The target was a bacterial GAF domain-containing protein, possibly just one domain of it: MIDGADRAVVLGVCGMSATDERSVRRVDRFEQVADGSFVWTRTSSGEFFLGRISGPLFEDHGLEALASELTYARTCRWTAEPVPEAEVPPATLRTFARGGRNFQQTHDDSVGAQSADVWRRRGR

The starting binder was this nanobody: EVQLVESGGGLVQPGGSLRLSCAASGFTFHRLSYIGWVRRAPGKGEELVAYIVPGYGETWYADSVKGRFTISADISKNTAYLQMNSLRVEDTAVYYCARLYQNALYGGDPDYWGQGTLVTVSS

The predicted pose of the binder on its target:
């Protein structure tokens, strides 16, 4: 099985699949996310990466994209190395602890500011 | 301080083999990171030769070297390797180990380079 977060970090993308009306609406909202928006992911090994979304939505219908649920994607610049857990915003950690989605966009001004601080130190 | 130190270059006859090594310091190769080799022949631009994503198992080779070169990495030794077989005069270049950005959808741009190791293939 190909882990979606692992693949996303390797390919420099962030994304999802769309198989029903709810998920199609989620893709539409994802398409509207502003360039430069922050997103967090947790890999299969439990490591955290911070990314910045850019560019238009595109589709990938290859077998690996289907298997990892990354058929609808946007380019994402991920930190070169995992972000130490101590530097991950606490709200983001709590969201992942609850079993949230693979990719957590920052909607809260506080989490956004904390993410920007991390990006200044570790981003590219 | 992040450093990549290449070794293993030298003079070899056509058809010969060399194994290049790249030792990293100041950071640890990550299983999801791109580690690659770039070469620059005299008077030529840069050519991405190969890359590997160690924990993901992804490798890529330029058409010019496919079937002759093999990239590998040993995360436990923080070292990457390029095995070069069936060398040709056209492979003469300075070879650089590079850490590549992950955000290149079908390849990467280097963010750190070694000092390079010279490979000369000559009769």
């Amino acid at each position: 099985m190909i882990d979606g977060a692992d693949r996303a970090v390797v390919l420099g993308v962030c994304g999802m699949s769309a198989t029903d009306e709810r998920s199609v609406r989620r893709v539409d909202r994802f398409e509207q996310v502003a360039d430069g928006s922050f997103v967090w992911t947790r890999t299969s090994s439990g490591e955290f990466f911070l990314g910045r979304i850019s560019g238009p939505l595109f589709e990938d219908h290859g077998l690996e994209a289907l298997a990892s649920e990354l058929t609808y994607a946007r380019t994402c610049r991920w930190t070169a190395e995992p972000v130490p857990e101590a530097e991950v915003p606490p709200a983001t950690l709590r969201t992942f602890a609850r079993g949230g989605r693979n990719f957590q966009q920052t909607h809260d001004d506080s989490v956004g500011a904390q993410s920007a601080d991390v990006w200044r130190r570790r981003g590219r | 301080e992040v450093q990549l130190v290449e070794s293993g270059g030298g003079l070899v006859q056509p058809g010969g083999s060399l194994r290049l090594s790249c030792a990293a310091s100041g950071f640890t190769f990550h299983r999801l990171s791109y580690i690659g080799w770039v070469r620059r022949a005299p008077g030529k631009g840069e050519e991405l030769v190969a890359y590997i994503v160690p924990g993901y198992g992804e490798t890529w080779y330029a058409d010019s070297v496919k079937g002759r070169f093999t990239i590998s990495a040993d995360i436990s030794k923080n070292t990457a390797y390029l095995q070069m077989n069936s060398l040709r005069v056209e492979d003469t270049a300075v070879y650089y180990c590079a850490r590549l950005y992950q955000n290149a959808l079908y390849g990467g741009d280097p963010d750190y380079w070694g000092q390079g190791t010279l490979v000369t293939v000559s009769s």

Modelling could not settle how it sat on the target, so no contacts could be assigned to its binding loops, CDR1, CDR2 and CDR3. All structures and binding effects here were computed, and none was checked by experiment.

Each step made several swaps in the incumbent, the best binder so far. Residues are numbered sequentially along each chain, not by an antibody scheme, and belong to the binder unless marked as the target's.

## Step 1

Phe27 to Asp and Arg31 to Lys in CDR1 came with Leu105 to Ile in CDR3. Predicted affinity decreased. The variant had no reliable placement either, so contacts could not explain the loss.

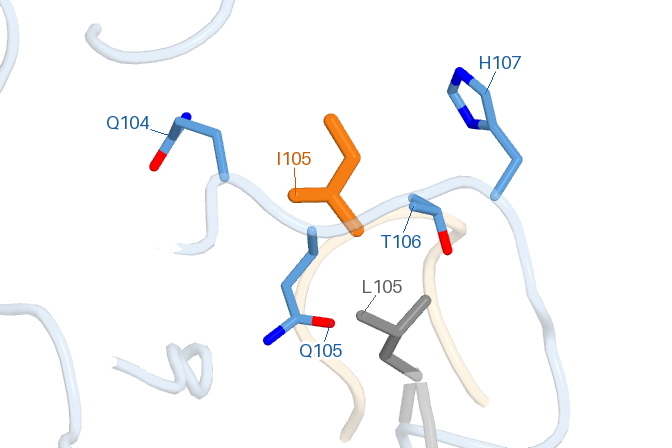
Leu105 to Ile near target Gln104, Gln105 and Thr106, with the old binder overlaid on the new pose, the old side chain gray, the new one orange and target residues blue. Each close-up shows one of several predicted models, with close polar atoms joined by dashes; the discussion ignores those that don't recur across predictions.

## Step 2

Val53 to Ile enlarged a CDR2 side chain, while Gln102 to Met and Leu105 to Phe added nonpolar bulk to CDR3. The set was predicted to be harmful, and the binding site remained uncertain.

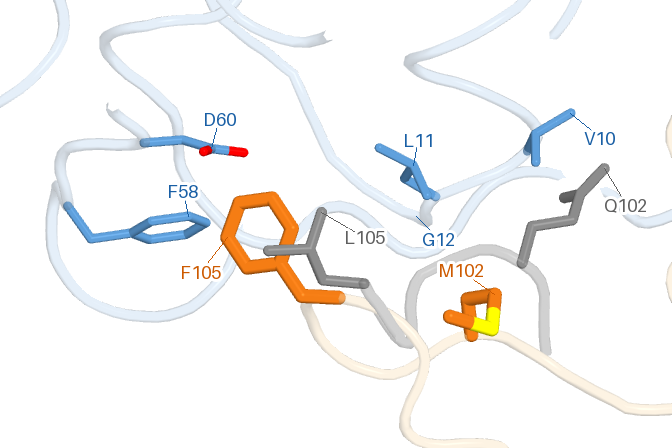
Gln102 to Met and Leu105 to Phe, overlaid near target Val10, Leu11 and Phe58.

## Step 3

All three loops changed, through Phe27 to Asn, Tyr56 to Arg and Leu105 to Pro. The predicted effect was negative, with no dependable interface to show why.

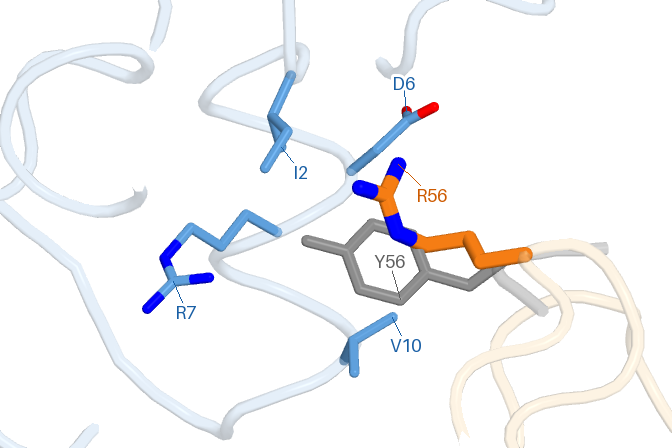
Tyr56 to Arg, with target Ile2, Asp6, Arg7 and Val10.

## Step 4

Three aromatic residues were replaced: Phe27 to Thr, Tyr34 to Trp and Tyr101 to Glu. Predicted affinity decreased, and the nanobody's orientation stayed unresolved.

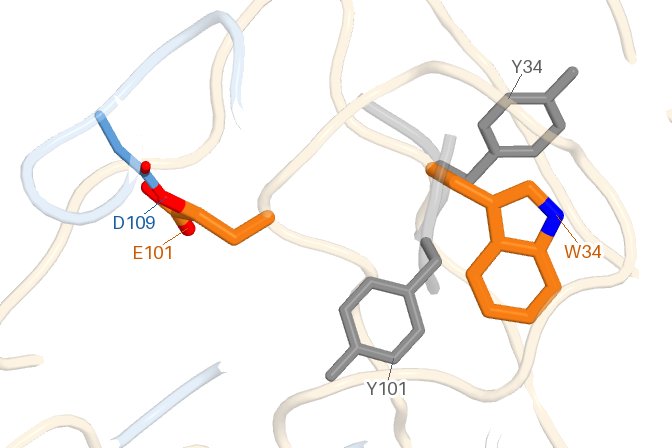
Tyr101 to Glu and Tyr34 to Trp, overlaid near target Asp109.

## Step 5

Tyr34 to Gly and Gln102 to Gly removed a side chain each from CDR1 and CDR3. The pair was predicted to be harmful. Glycine may have loosened the loops, though the complex was too uncertain to tell.

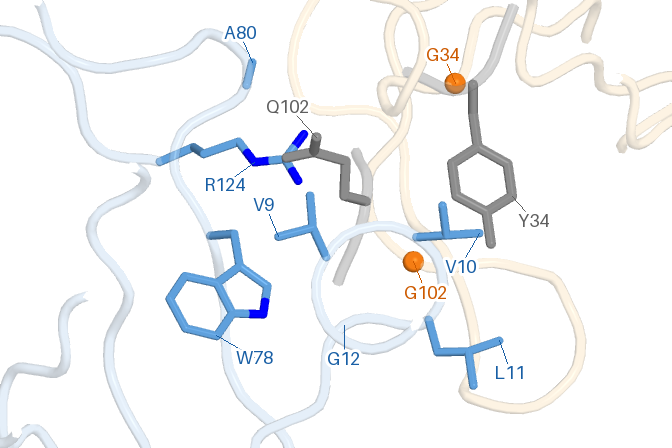
Gln102 to Gly and Tyr34 to Gly, with target Val10, Leu11 and Trp78.

## Step 6

Arg31 to Pro put a backbone-constraining ring into CDR1, and Pro110 to Val took one out of CDR3. Their predicted effect was negative, and no trustworthy contacts emerged.

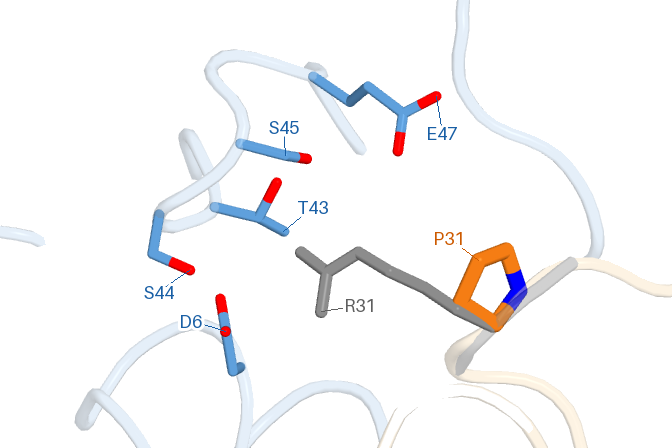
Arg31 to Pro, with target Asp6, Thr43, Ser44 and Ser45.

## Step 7

Gln102 to His, Asn103 to Asp and Leu105 to Met all fell within CDR3. Together they decreased predicted affinity, leaving the binder without a clear site.

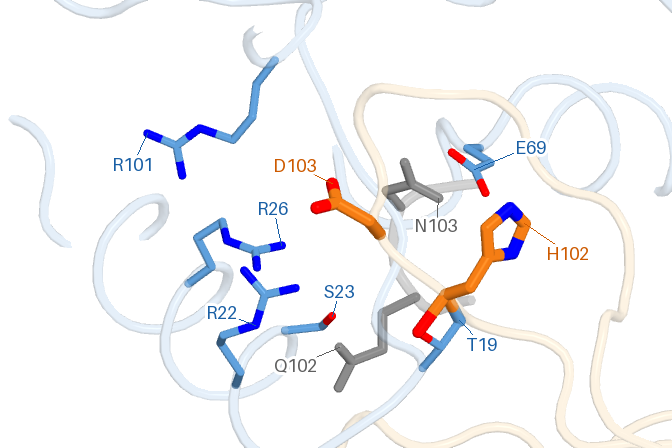
Gln102 to His and Asn103 to Asp, overlaid near target Arg22, Arg26 and Glu69.

## Step 8

Tyr56 to Trp, Gln102 to Met and Asn103 to Leu made CDR2 and CDR3 more hydrophobic. This was predicted to be harmful. The extra nonpolar surface found no convincing partner.

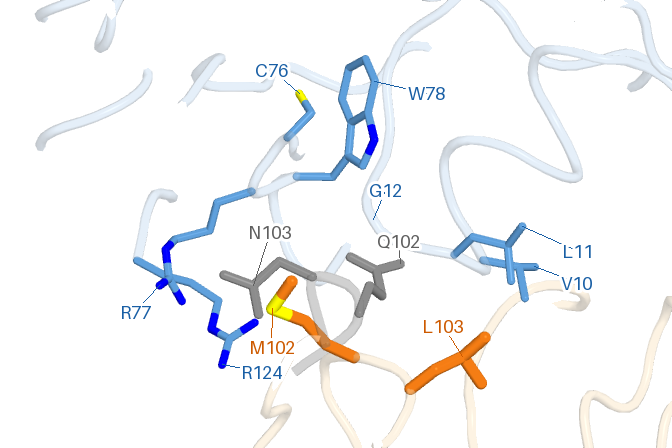
Gln102 to Met and Asn103 to Leu, with target Leu11, Arg77 and Trp78.

## Step 9

Arg31 to Asn and Leu32 to Asn replaced a charged residue and its nonpolar CDR1 neighbour with small amides. Predicted affinity decreased, for reasons the doubtful placement could not reveal.

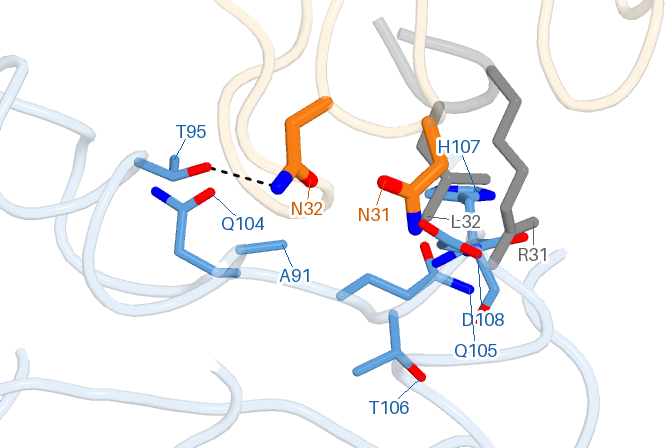
Leu32 to Asn and Arg31 to Asn, overlaid near target Thr95, Gln104 and His107.

## Step 10

Each loop received one swap: Leu32 to Ser, Val53 to Leu and Tyr101 to Asp. The predicted effect was negative, and how the proteins met remained an open question.

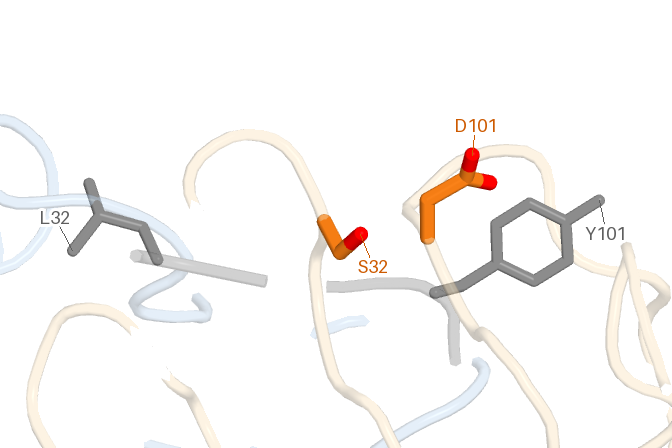
Leu32 to Ser and Tyr101 to Asp in overlay, with no target residue close enough to draw.

## Step 11

Phe27 to Tyr and Ser33 to Tyr gave CDR1 two new tyrosines, alongside Leu105 to Pro in CDR3. The combination was predicted to be harmful and yielded no settled arrangement.

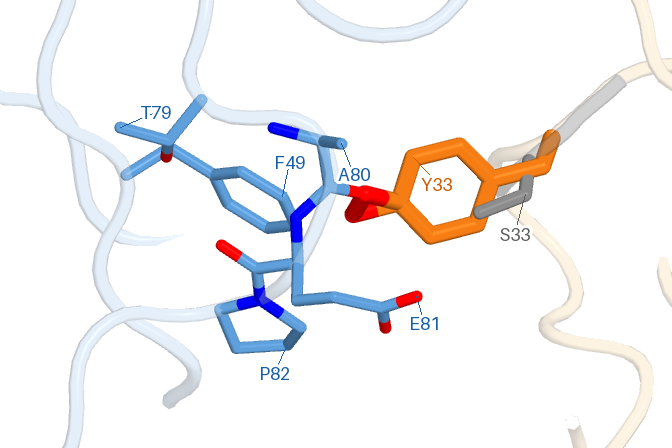
Ser33 to Tyr, with target Phe49, Glu81 and Pro82.

## Step 12

Tyr101 to Gln and Ala104 to Asp made CDR3 more polar and added a negative charge. Predicted affinity decreased, and neither new residue could be reliably located on the target.

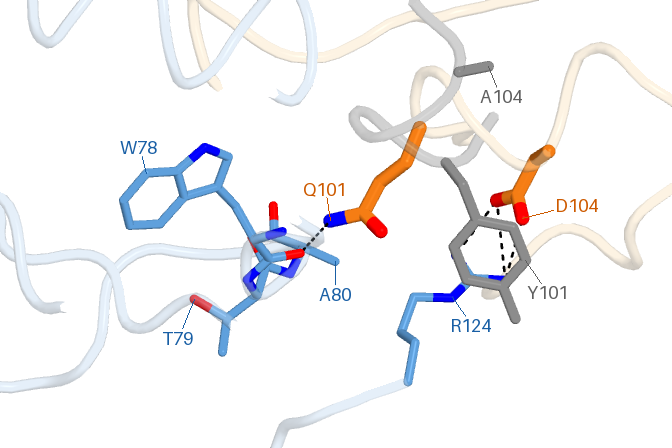
Tyr101 to Gln and Ala104 to Asp, with target Trp78, Ala80 and Arg124.

## Step 13

His30 to Arg brought positive charge to CDR1, accompanied by Val53 to Ile and Asn103 to Leu in the other loops. The predicted effect was negative; the binding geometry stayed ambiguous.

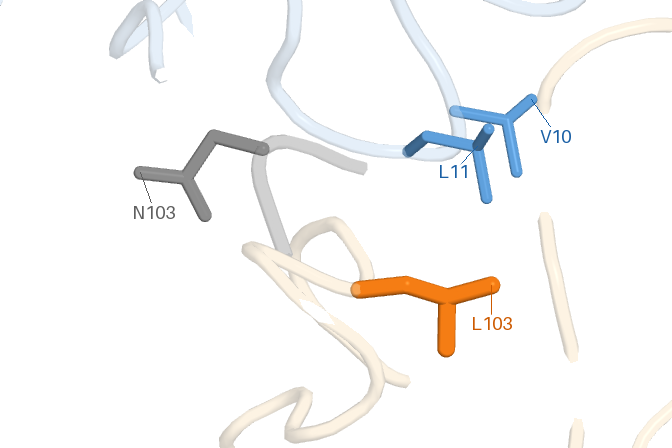
Asn103 to Leu, overlaid near target Val10 and Leu11.

## Step 14

His30 to Arg in CDR1 was paired with Tyr101 to Gln in CDR3. The pairing was predicted to be harmful, without firm contacts to explain it. The starting design was still the incumbent.

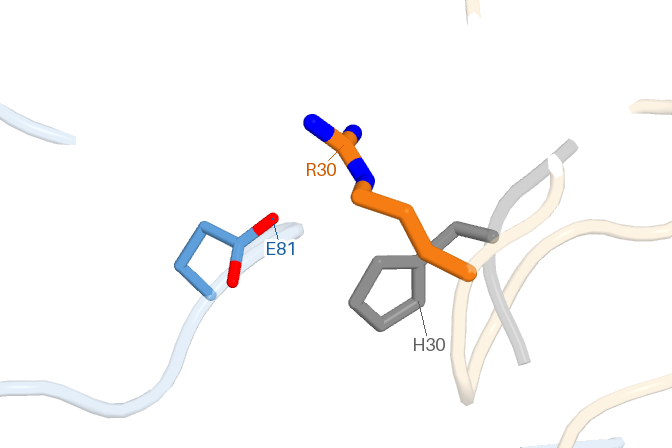
His30 to Arg, overlaid near target Glu81.

## Step 15

Tyr34 to Leu in CDR1 came with Ala104 to Pro and Gly108 to Val in CDR3, replacing residues with no established partners. Predicted affinity increased greatly, and this variant became the incumbent.

The nanobody now had a defined position. Leu34 rested against target Val10, and Pro104 nestled against target Val13, Phe58 and Thr75. Val108 made no consistent contact.

Leucine and proline plausibly suited this largely nonpolar surface, and proline may also have held CDR3 in a useful shape. That reading fitted the earlier losses with bulky Trp or tiny Gly at position 34 and charged Asp at 104. However, all these swaps had companions, so none could take individual credit or blame.

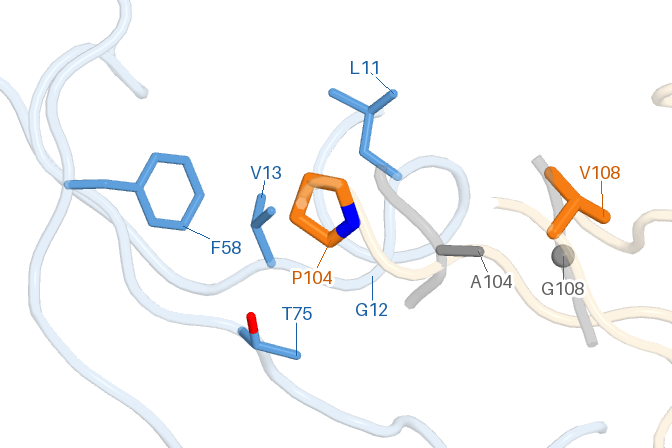
Ala104 to Pro and Gly108 to Val, overlaid near target Val13, Phe58 and Thr75.

## Step 16

Leu105 to Phe and Pro110 to Val both altered CDR3. In the incumbent, Leu105 lay against target Phe58, while Pro110 had no lasting contact with the target. The predicted effect was positive, and both swaps were kept.

Phe105 also lay against target Phe58, and Val110 likewise lacked a regular partner. Over in CDR1, Thr28 gained a backbone hydrogen bond to target Glu81. The larger aromatic ring may have fitted its neighbour better, or Val110 may have let the loops adjust; the two effects were not separated.

Both swaps had appeared in losing sets, Leu105 to Phe in step 2 and Pro110 to Val in step 6. Their value may have depended on an already seated binder, or their earlier companions may have masked it.

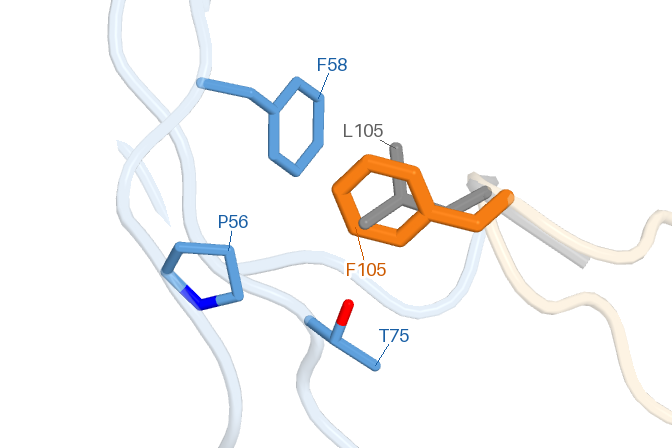
Leu105 to Phe, with target Pro56, Phe58 and Thr75.

## The resulting design

The best design came from step 16 and carried Tyr34 to Leu, Ala104 to Pro, Leu105 to Phe, Gly108 to Val and Pro110 to Val. Its predicted affinity was far above that of the start, although the modelled interface was only moderately certain.

Its sequence was: EVQLVESGGGLVQPGGSLRLSCAASGFTFHRLSLIGWVRRAPGKGEELVAYIVPGYGETWYADSVKGRFTISADISKNTAYLQMNSLRVEDTAVYYCARLYQNPFYGVDVDYWGQGTLVTVSS

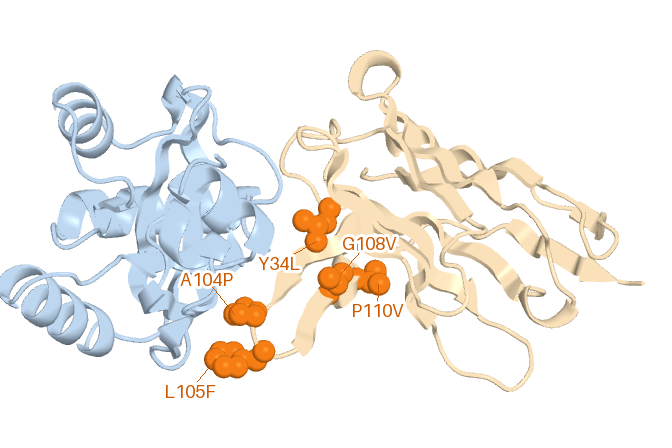
The whole final complex, with the target pale blue, the binder pale orange and side chains that differ from the start as orange spheres.

## What this target wants

The predictions favored nonpolar side chains at two target patches. Around the helix bearing target Val9 and Val10, the binder used aliphatic Leu32, Leu34 and Val53. At target Val13, Phe58 and Thr75, it used compact Pro104, with aromatic Phe105 also meeting target Phe58.

The favored design also retained polar and charged partners. Arg31 formed a salt bridge with target Asp6 and hydrogen bonds to target Thr43, Ser44 and Ser45. Two rings combined packing with hydrogen bonding: His30 bonded to target Glu47 while touching target Phe49 and Pro82, and Tyr56 bonded to target Asp6 while touching target Ile2. Thr28 added its backbone bond to target Glu81.

In CDR3, the amide of Gln102 reached the backbone of target Val10, Tyr101 leaned on target Arg77, and acidic Asp111 paired with target Arg124. Arg99 touched target Ala80 but lay near target Arg124, a possible source of repulsion.

The predictions tentatively argued against replacing His30, Arg31, Leu32, Val53, Tyr56, Tyr101 or Gln102, and against Trp or Gly at 34 and Asp at 104. Every set that did so lost, though always with several swaps at once and no reliable structure. Overall, they favored well-fitted nonpolar residues at 34, 104 and 105, with the surrounding hydrogen bonds and salt bridges preserved.